The binder covers a mostly helical surface of the target, a homolog of the co-chaperone HscB from Gammaproteobacteria. Leucine, methionine and phenylalanine side chains form an oily patch there, with charged residues and a loop along its edges. Every structure here is a computer model, so read each effect on binding as a prediction, not a measurement.

The target sequence: MTAMVAIDYFAVFGLPPAFAQDLTELEHRYLDLQRHAHPDRYAHQDAAQRRAAAEAAAHINEAYRQLKDPLARSTHLLALRGVEVLSAGSIPLPADFLLQQMDWHEALDTARRAGDASQLSGLTRDLRAEWARLESRLSRALDEGGDNADAAATVRQLMFLRRLIEQAQSALDAEELS

The starting binder, 65 residues long: MSELERERDAEFYRVLREKYPDYPGEKAEALLAEFRRYVRAMGAEDEPFASRELLDVFLPKKIGR

Predicted complex (target, then binder):
């Protein structure tokens, strides 16, 4: 049993538990809740009341942080459905994804060593295209088919892809500044 | 060296011997070093991977068969 049983971050904002979310609406609900929970409103209360207000504000912040990020949102949604993406038994990565990952890392290393902003830009664009494809697959698996096994595997792939995108973008930024 | 790292190294040699028994023994340590770099580059050094699946992709790609 997890230490954080039955915390539903979607419920904090009155949103349906789904992958597809209007991030502008989420932000509006977050700001509205923070306005009412801000510790300054409770400055004249005793220490226990001020601590409770601070804890409520921190909870709202954590819920927003989790739902704003699509991978954290998906992991949370799967956890609500009883599926653990980050448990001790890792979800296997498909062989074709692993091959692609190796090719991308080699391409990144080659482009970075060459200092080739054009190659880095093209690689970053290719990685972001694959991100969009997998995110669309994740959205369908979570919201349309309820295929939680496919969703969990896709989240795992996106976690590795995000790391690679960050490395590629960082390398591109470094070349564009020089 | 962590127990996960030792287990991963041991699986590397086991799979290499099984699938590529003619691979030069004197090159195996360098190939293992490449495998370790790949695991690190993926951010996977602390993840409980199914090492066999990862090696089934890595070894053919690096050895060329």
């Amino acid at each position: 049993m997890t230490a954080m049983v039955a915390i539903d971050y979607f419920a904090v904002f009155g949103l349906p538990p789904a992958f597809a979310q209007d991030l502008t609406e989420l932000e509006h609900r977050y700001l509205d809740l923070q306005r009412h929970a801000h510790p300054d409103r409770y400055a004249h209360q005793d220490a226990a009341q001020r601590r409770a207000a601070a804890e409520a504000a921190a909870h709202i912040n954590e819920a927003y942080r989790q739902l704003k990020d699509p991978l954290a949102r998906s992991t949370h949604l799967l956890a609500l459905r009883g599926v653990e993406v980050l448990s001790a038994g890792s979800i296997p990565l498909p062989a074709d994804f692993l091959l692609q990952q190796m090719d991308w890392h080699e391409a990144l290393d080659t482009a970075r060593r060459a200092g080739d902003a054009s190659q880095l830009s093209g690689l970053t664009r290719d990685l972001r295209a694959e991100w969009a494809r997998l995110e669309s697959r994740l959205s369908r698996a979570l919201d349309e088919g309820g295929d939680n096994a496919d969703a969990a595997a896709t989240v795992r792939q996106l976690m590795f892809l995000r790391r690679l995108i960050e490395q590629a973008q960082s390398a591109l930024d470094a070349e564009e500044l020089s | 060296m962590s127990e996960l790292e030792r287990e991963r190294d041991a699986e590397f040699y086991r799979v290499l011997r099984e699938k590529y028994p003619d691979y030069p023994g004197e090159k195996a340590e360098a190939l293992l070093a490449e495998f370790r770099r790949y695991v690190r580059a993926m951010g996977a050094e602390d993840e409980p991977f199914a090492s066999r699946e990862l090696l089934d992709v890595f070894l053919p790609k690096k050895i060329g068969r």

The binder's second and third helices, and the loop joining them, face this surface. Each variant makes one swap in the current lead, which is initially the starting binder. Every residue cited with a number above 65 belongs to the target, and the rest belong to the binder.

Problem: Our budget covers only variants that improve binding. Does Tyr38 to Met, in the second helix, qualify?

Solution: It qualifies; predicted binding goes up. Tyr38 rests against the target's Met102, whereas methionine reaches both Met102 and His105. The binder's Val57 also gains Met102, though Met42 loses Phe160. A flexible, nonpolar chain probably follows this surface better than a rigid ring. This variant becomes the current lead.

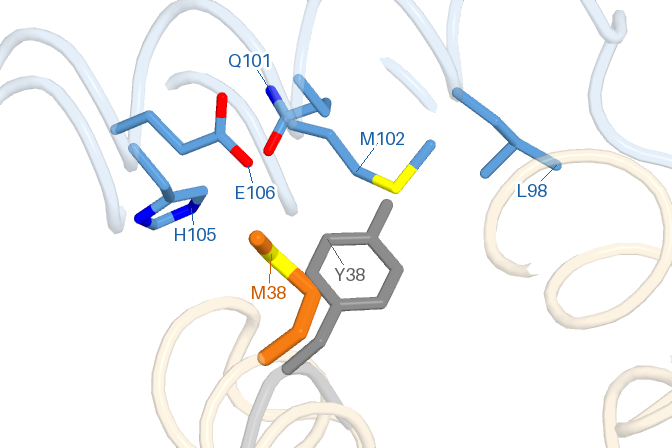
Tyr38 to Met, with the old side chain gray, the new one orange, and target residues including Met102 and His105 blue. Dashes in these pictures mark polar contacts in a single prediction; the text counts only contacts that most of the models share.

Problem: Is Ala44 to Val, in the connecting loop, harmful or helpful?

Solution: Harmful, the prediction suggests. Alanine only grazes the target's Phe160, while valine settles against it, as does Met42. The added contact does not explain the decline, though a branched side chain may suit the loop poorly. Ala44 stays.

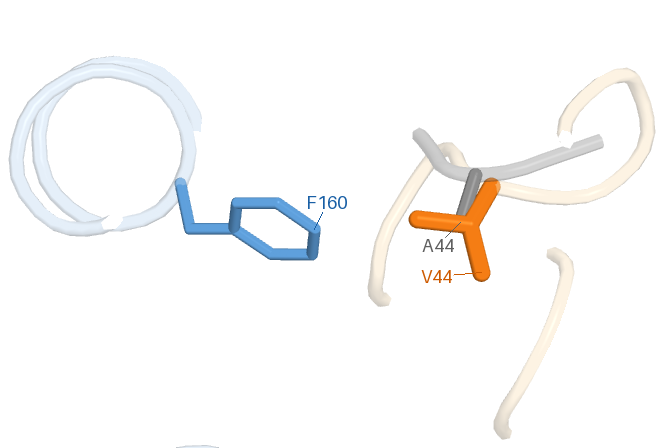
Ala44 to Val beside the target's Phe160.

Problem: Does Val57 to Leu, in the third helix, bring about stronger binding than the current lead's?

Solution: No, predicted binding weakens greatly. Valine nestles among the target's Ala95, Leu98, Leu99 and Met102. Leucine loses Met102 and the binder shifts, parting Met38 from His105 and Phe49 from Phe160. The site seems too snug for the longer side chain, so Val57 stays.

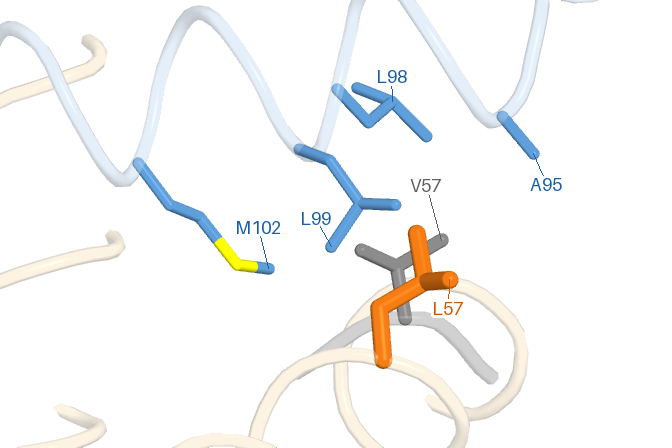
Val57 to Leu among the target's Ala95, Leu98, Leu99 and Met102.

Problem: Does the Lys62 to Glu variant, altered late in the third helix, bind more tightly than the current lead?

Solution: No, it is predicted to bind less tightly. Lysine forms a salt bridge with the target's Glu106, and glutamate puts a negative charge beside that same acid. The repulsion presumably outweighs new contacts with Phe160 and Ala88 elsewhere. Lys62 is kept.

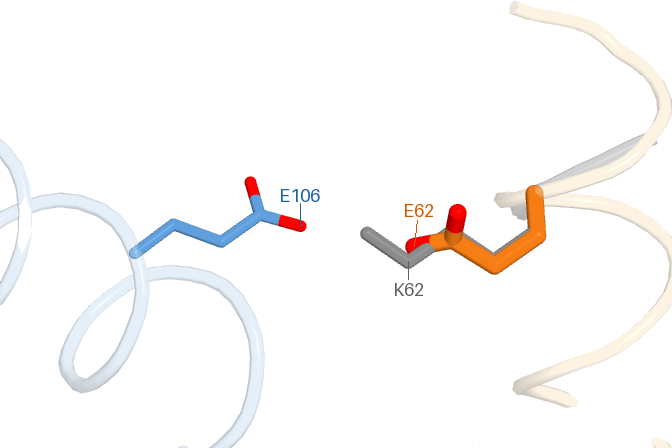
Lys62 to Glu near the target's Glu106.

Problem: Suppose Ala50 to Val were present in the third helix. Would this become a poorer binder?

Solution: Yes, a far poorer one is predicted. Ala50 has no lasting contact with the target, yet with valine the complex cannot be modelled reliably. Contacts give no explanation; valine, which favors helices less than alanine does, may disturb the binder's own fold. Ala50 stays.

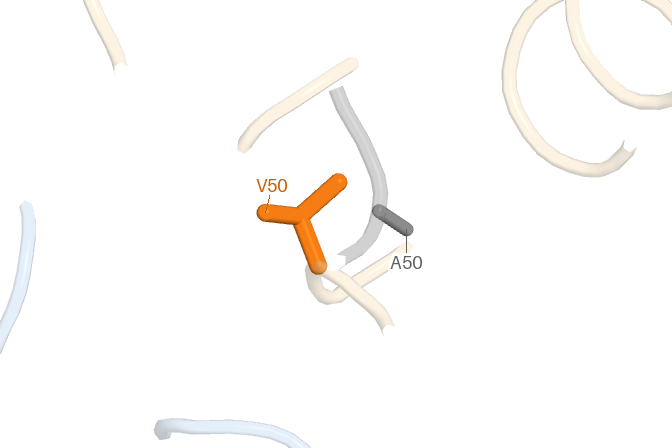
Ala50 to Val, with no target residue close enough to draw.

Problem: Is binding worse or better with Phe58 to Glu, also in the third helix?

Solution: Much worse, as computed. Phenylalanine lies against the target's Met102. With glutamate, the binder sits in a different arrangement, and the new side chain merely brushes the target's Lys68. Trading an oily ring for a charge likely removes an anchor. Phe58 remains.

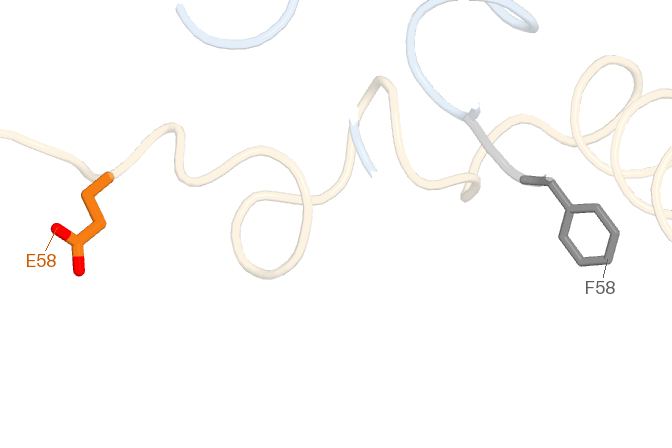
Phe58 to Glu, with the old binder laid onto the new pose and no target residue close enough to draw.

Problem: If we can afford only improvements in binding, does Met38 to Glu qualify?

Solution: It doesn't; predicted binding drops steeply. Glutamate keeps methionine's contact with the target's Met102 but loses His105. Elsewhere, the backbone of Ala41 switches its hydrogen bond from Gln167 to His105, and Val57 leaves Met102. A carboxylate is probably a poor cover for this nonpolar spot, so Met38 stays.

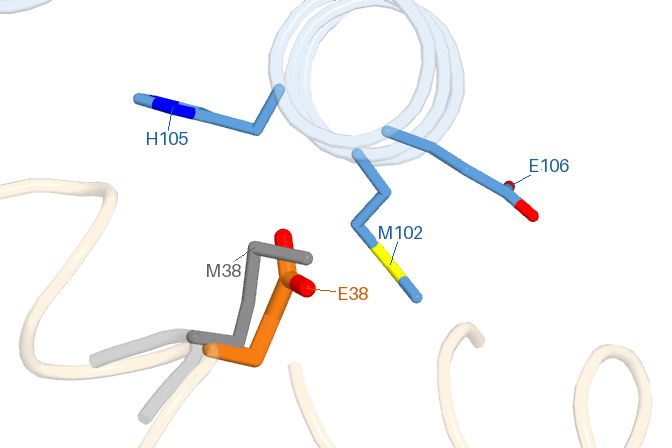
Met38 to Glu near the target's Met102, His105 and Glu106.

Problem: Is Glu53 to Gln, in the third helix, harmful or helpful?

Solution: Apparently neither; predicted binding is about the same. Both side chains lean on the target's Pro92, and glutamine adds a hydrogen bond to the backbone of Leu93. That bond brings no clear benefit, and the negative charge seems dispensable. The current lead keeps Glu53.

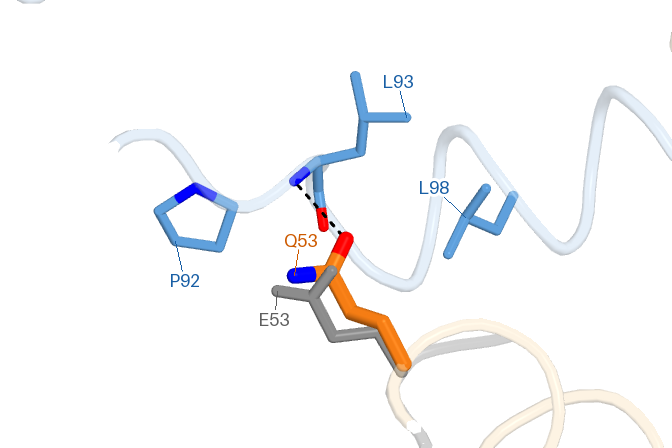
Glu53 to Gln near the target's Pro92, Leu93 and Leu98.

Problem: Does Met38 to Ser give stronger binding than the current lead has?

Solution: No, binding is expected to weaken sharply. Methionine spans the target's Met102 and His105, but serine holds on to nothing. Val57 also loses Leu98 and Met102, and Phe49 loses Phe160. Serine appears too short and polar to fill the space. Met38 is retained.

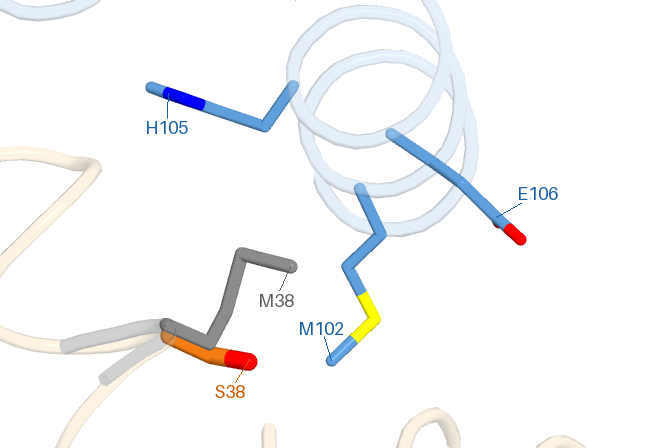
Met38 to Ser near the target's Met102, His105 and Glu106.

Problem: Does the Ala41 to Tyr variant, altered in the second helix, bind more tightly than the current lead?

Solution: No, far less tightly, by the prediction. Either residue touches the target's His105 and hydrogen-bonds to Gln167 through its backbone, and the variant even brings Met42 onto Phe160. These contacts leave the loss unexplained, although a bulky ring may be awkward where a methyl group suffices. Ala41 stays.

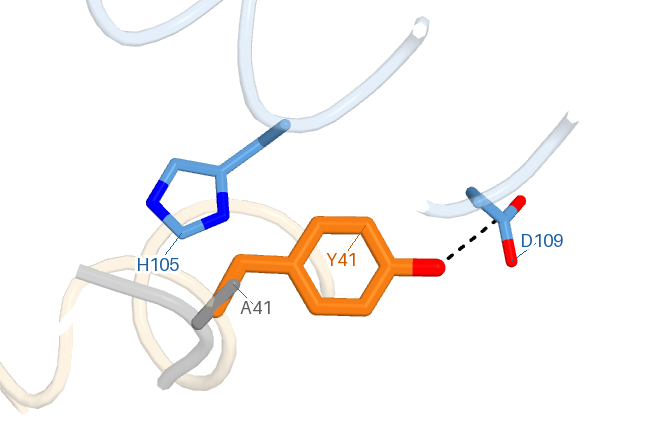
Ala41 to Tyr beside the target's His105 and Asp109.

Problem: Suppose the second helix carried Met42 to Gln. Would the design be a poorer binder?

Solution: Yes, a much poorer one, as modelled. Methionine lightly skims the target's Leu98, Gln101, His105, Phe160 and Arg163. Glutamine skims nearly the same group, with Met102 replacing Leu98, while Phe49 loses Phe160. Such faint contacts explain little, but an amide may be costly to shield from water here. Met42 remains.

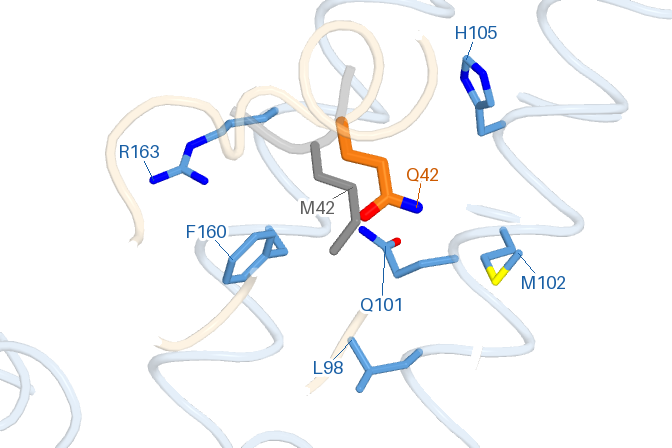
Met42 to Gln among the target's Leu98, Gln101, Met102, His105, Phe160 and Arg163.

Problem: Is binding worse or better with Met38 to Asp?

Solution: Far worse, according to the prediction. Aspartate hardly reaches the target's Met102 and misses His105, both of which methionine covers. Ala41 also slips off His105 as Met42 moves onto it. Taken with glutamate, serine and tyrosine, this suggests that the position needs length, flexibility and nonpolar character together. Met38 stays.

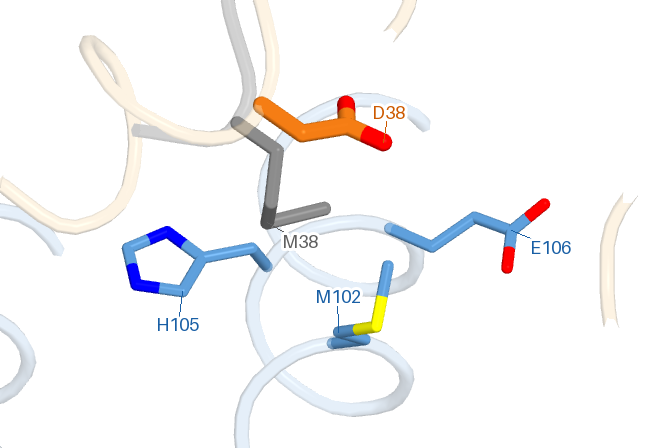
Met38 to Asp near the target's Met102, His105 and Glu106.

Problem: Only better binding earns a place in our budget. Does Gly43 to Asn, in the loop, qualify?

Solution: It doesn't; predicted binding falls a long way. Glycine makes glancing contact with the target's Arg163, and with asparagine no dependable bound arrangement emerges. Glycine may permit a turn, or a close approach, that a side chain hinders, but that is conjecture. Gly43 is kept.

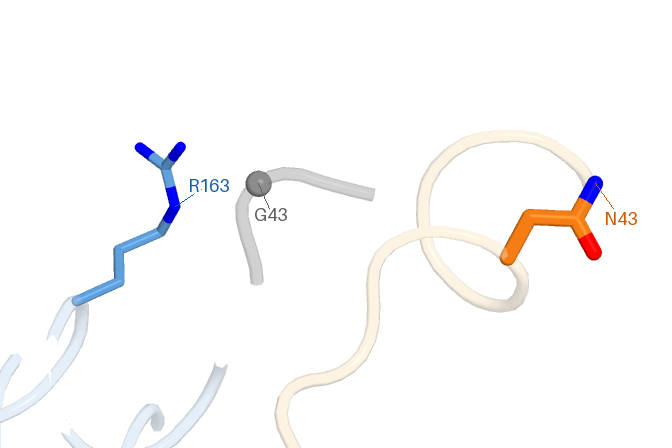
Gly43 to Asn near the target's Arg163, with the variant laid onto the earlier design's pose.

Problem: Is Glu53 to Lys harmful or helpful?

Solution: Very harmful, apparently, in the model. Glutamate rests on the target's Pro92, whereas lysine moves to Ala95. Val57 loses Ala95, Ala41 loses His105 and Phe49 loses Phe160. Since neutral glutamine is tolerated, the trouble may be lysine's positive charge, with the target's Arg156 nearby, or its intrusion on Val57's site. Glu53 stays.

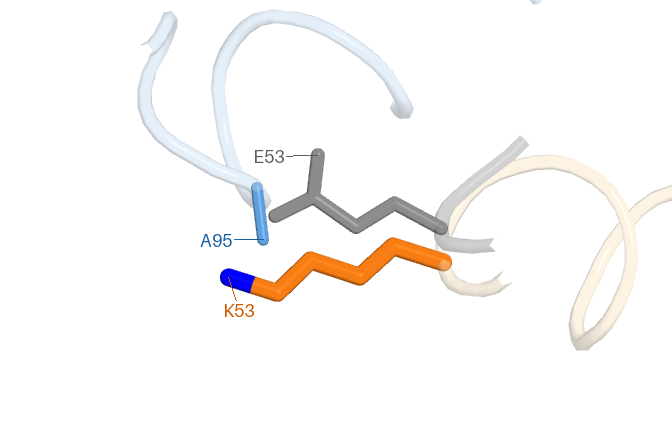
Glu53 to Lys beside the target's Ala95, with the old binder laid onto the new pose.

Problem: Does Phe49 to Gln, early in the third helix, bring about stronger binding than the current lead's?

Solution: Yes, stronger binding is predicted. Phenylalanine lies against the target's Leu93 and Phe160, while glutamine instead hydrogen-bonds to Ser90 in the target's loop. Met42 now settles on Gln101 and Phe160, and Glu47 forms a salt bridge with Arg163, though Val57 loses Met102. A polar group plausibly suits this edge and lets its neighbors seat better. This variant, carrying Met38 and Gln49, becomes the current lead.

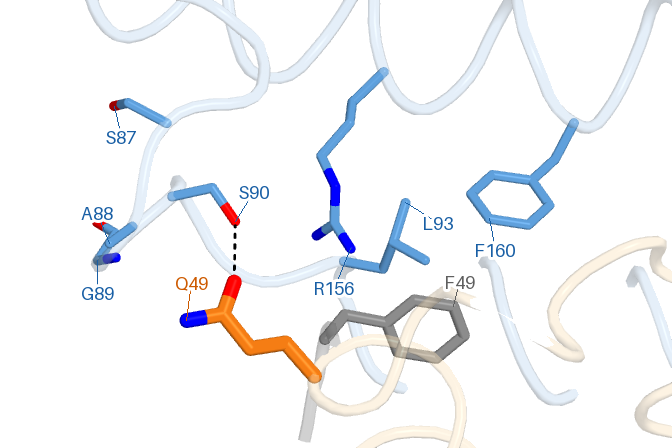
Phe49 to Gln near target residues including Ser90, Leu93, Arg156 and Phe160.

Problem: Does the Glu53 to Leu variant bind more tightly than the current lead?

Solution: No, about as tightly, as computed. In this lead, glutamate touches the target's Pro92, hydrogen-bonds to the Leu93 backbone and forms a salt bridge with Arg156. Leucine replaces all that with nonpolar contact to Leu93. Glu47 switches from Arg163 to Arg156, and the backbones of Met42 and Gly43 release Arg163. Gains and losses seem to cancel, and Glu53 remains.

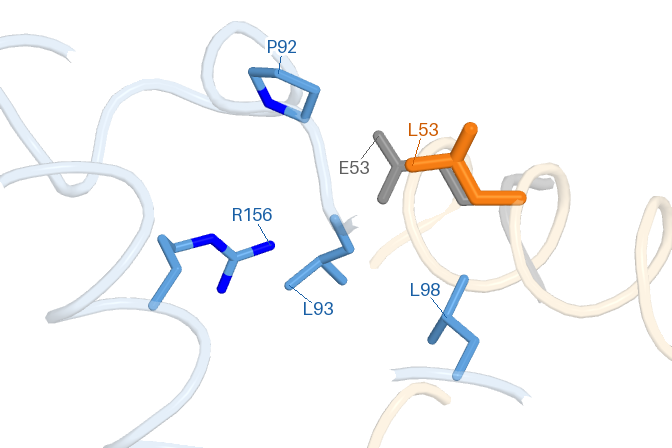
Glu53 to Leu near the target's Pro92, Leu93, Leu98 and Arg156.

Problem: Suppose Val57 to Phe were present. Would this become a poorer binder?

Solution: Yes, a far poorer one is expected. Valine fits against the target's Ala95, Leu98 and Leu99, but with phenylalanine the binder cannot be placed with any certainty. As with leucine, excess bulk is the likely cause. Val57 stays.

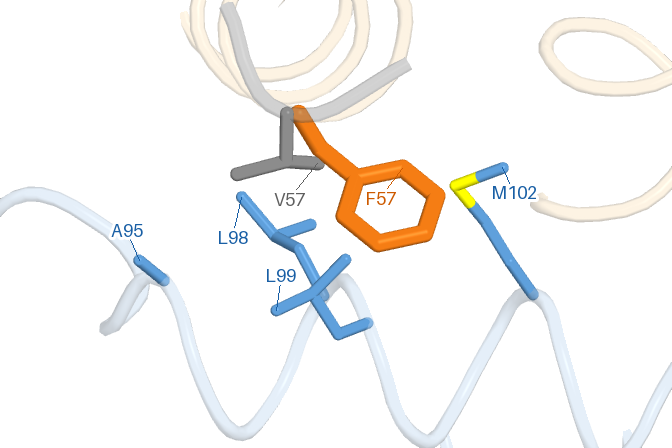
Val57 to Phe among the target's Ala95, Leu98, Leu99 and Met102, with the variant laid onto the earlier design's pose.

The best design overall therefore combines Tyr38 to Met with Phe49 to Gln. It is predicted to bind far better than the starting binder, and its interface is modelled with confidence.

Its sequence: MSELERERDAEFYRVLREKYPDYPGEKAEALLAEFRRMVRAMGAEDEPQASRELLDVFLPKKIGR

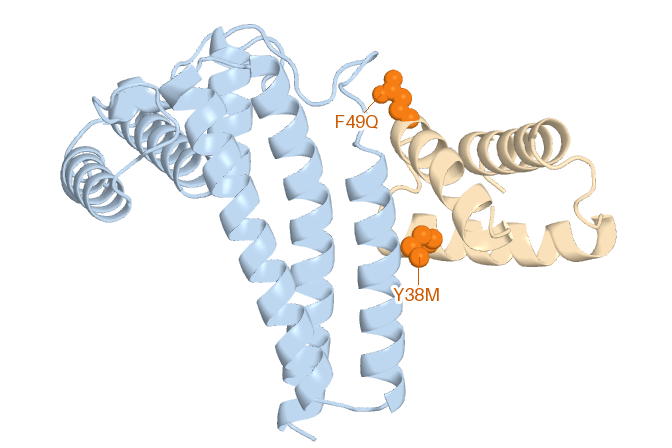
The whole final complex, with the target pale blue, the binder pale orange and the side chains that differ from the start as orange spheres.

What, then, does this target want? The predictions favor a closely fitted nonpolar center. The binder's flexible Met38 covers the target's Met102 and His105, and Met42 meets Gln101 and Phe160. Leu54 and Phe58 also lie against Met102, while compact Val57 fits beside Ala95, Leu98 and Leu99.

At the edges, the predictions favor matched polar partners: Gln49 for the target's Ser90, and Lys62 for Glu106. Lys61 pairs with Asp103 and Glu47 with Arg163, though neither is varied here. Position 53 accepts glutamate, glutamine or leucine. Small residues are preferred at 41, 43, 44 and 50, and the backbone from 41 to 43 hydrogen-bonds to the target's Gln167 and Arg163.

The changes to avoid, by these predictions, are acidic or small polar side chains at 38, an amide at 42, extra bulk at 57, an acid at 58 or 62, and lysine at 53. Added contact alone is a poor guide, because the size and chemistry of each side chain must suit its site.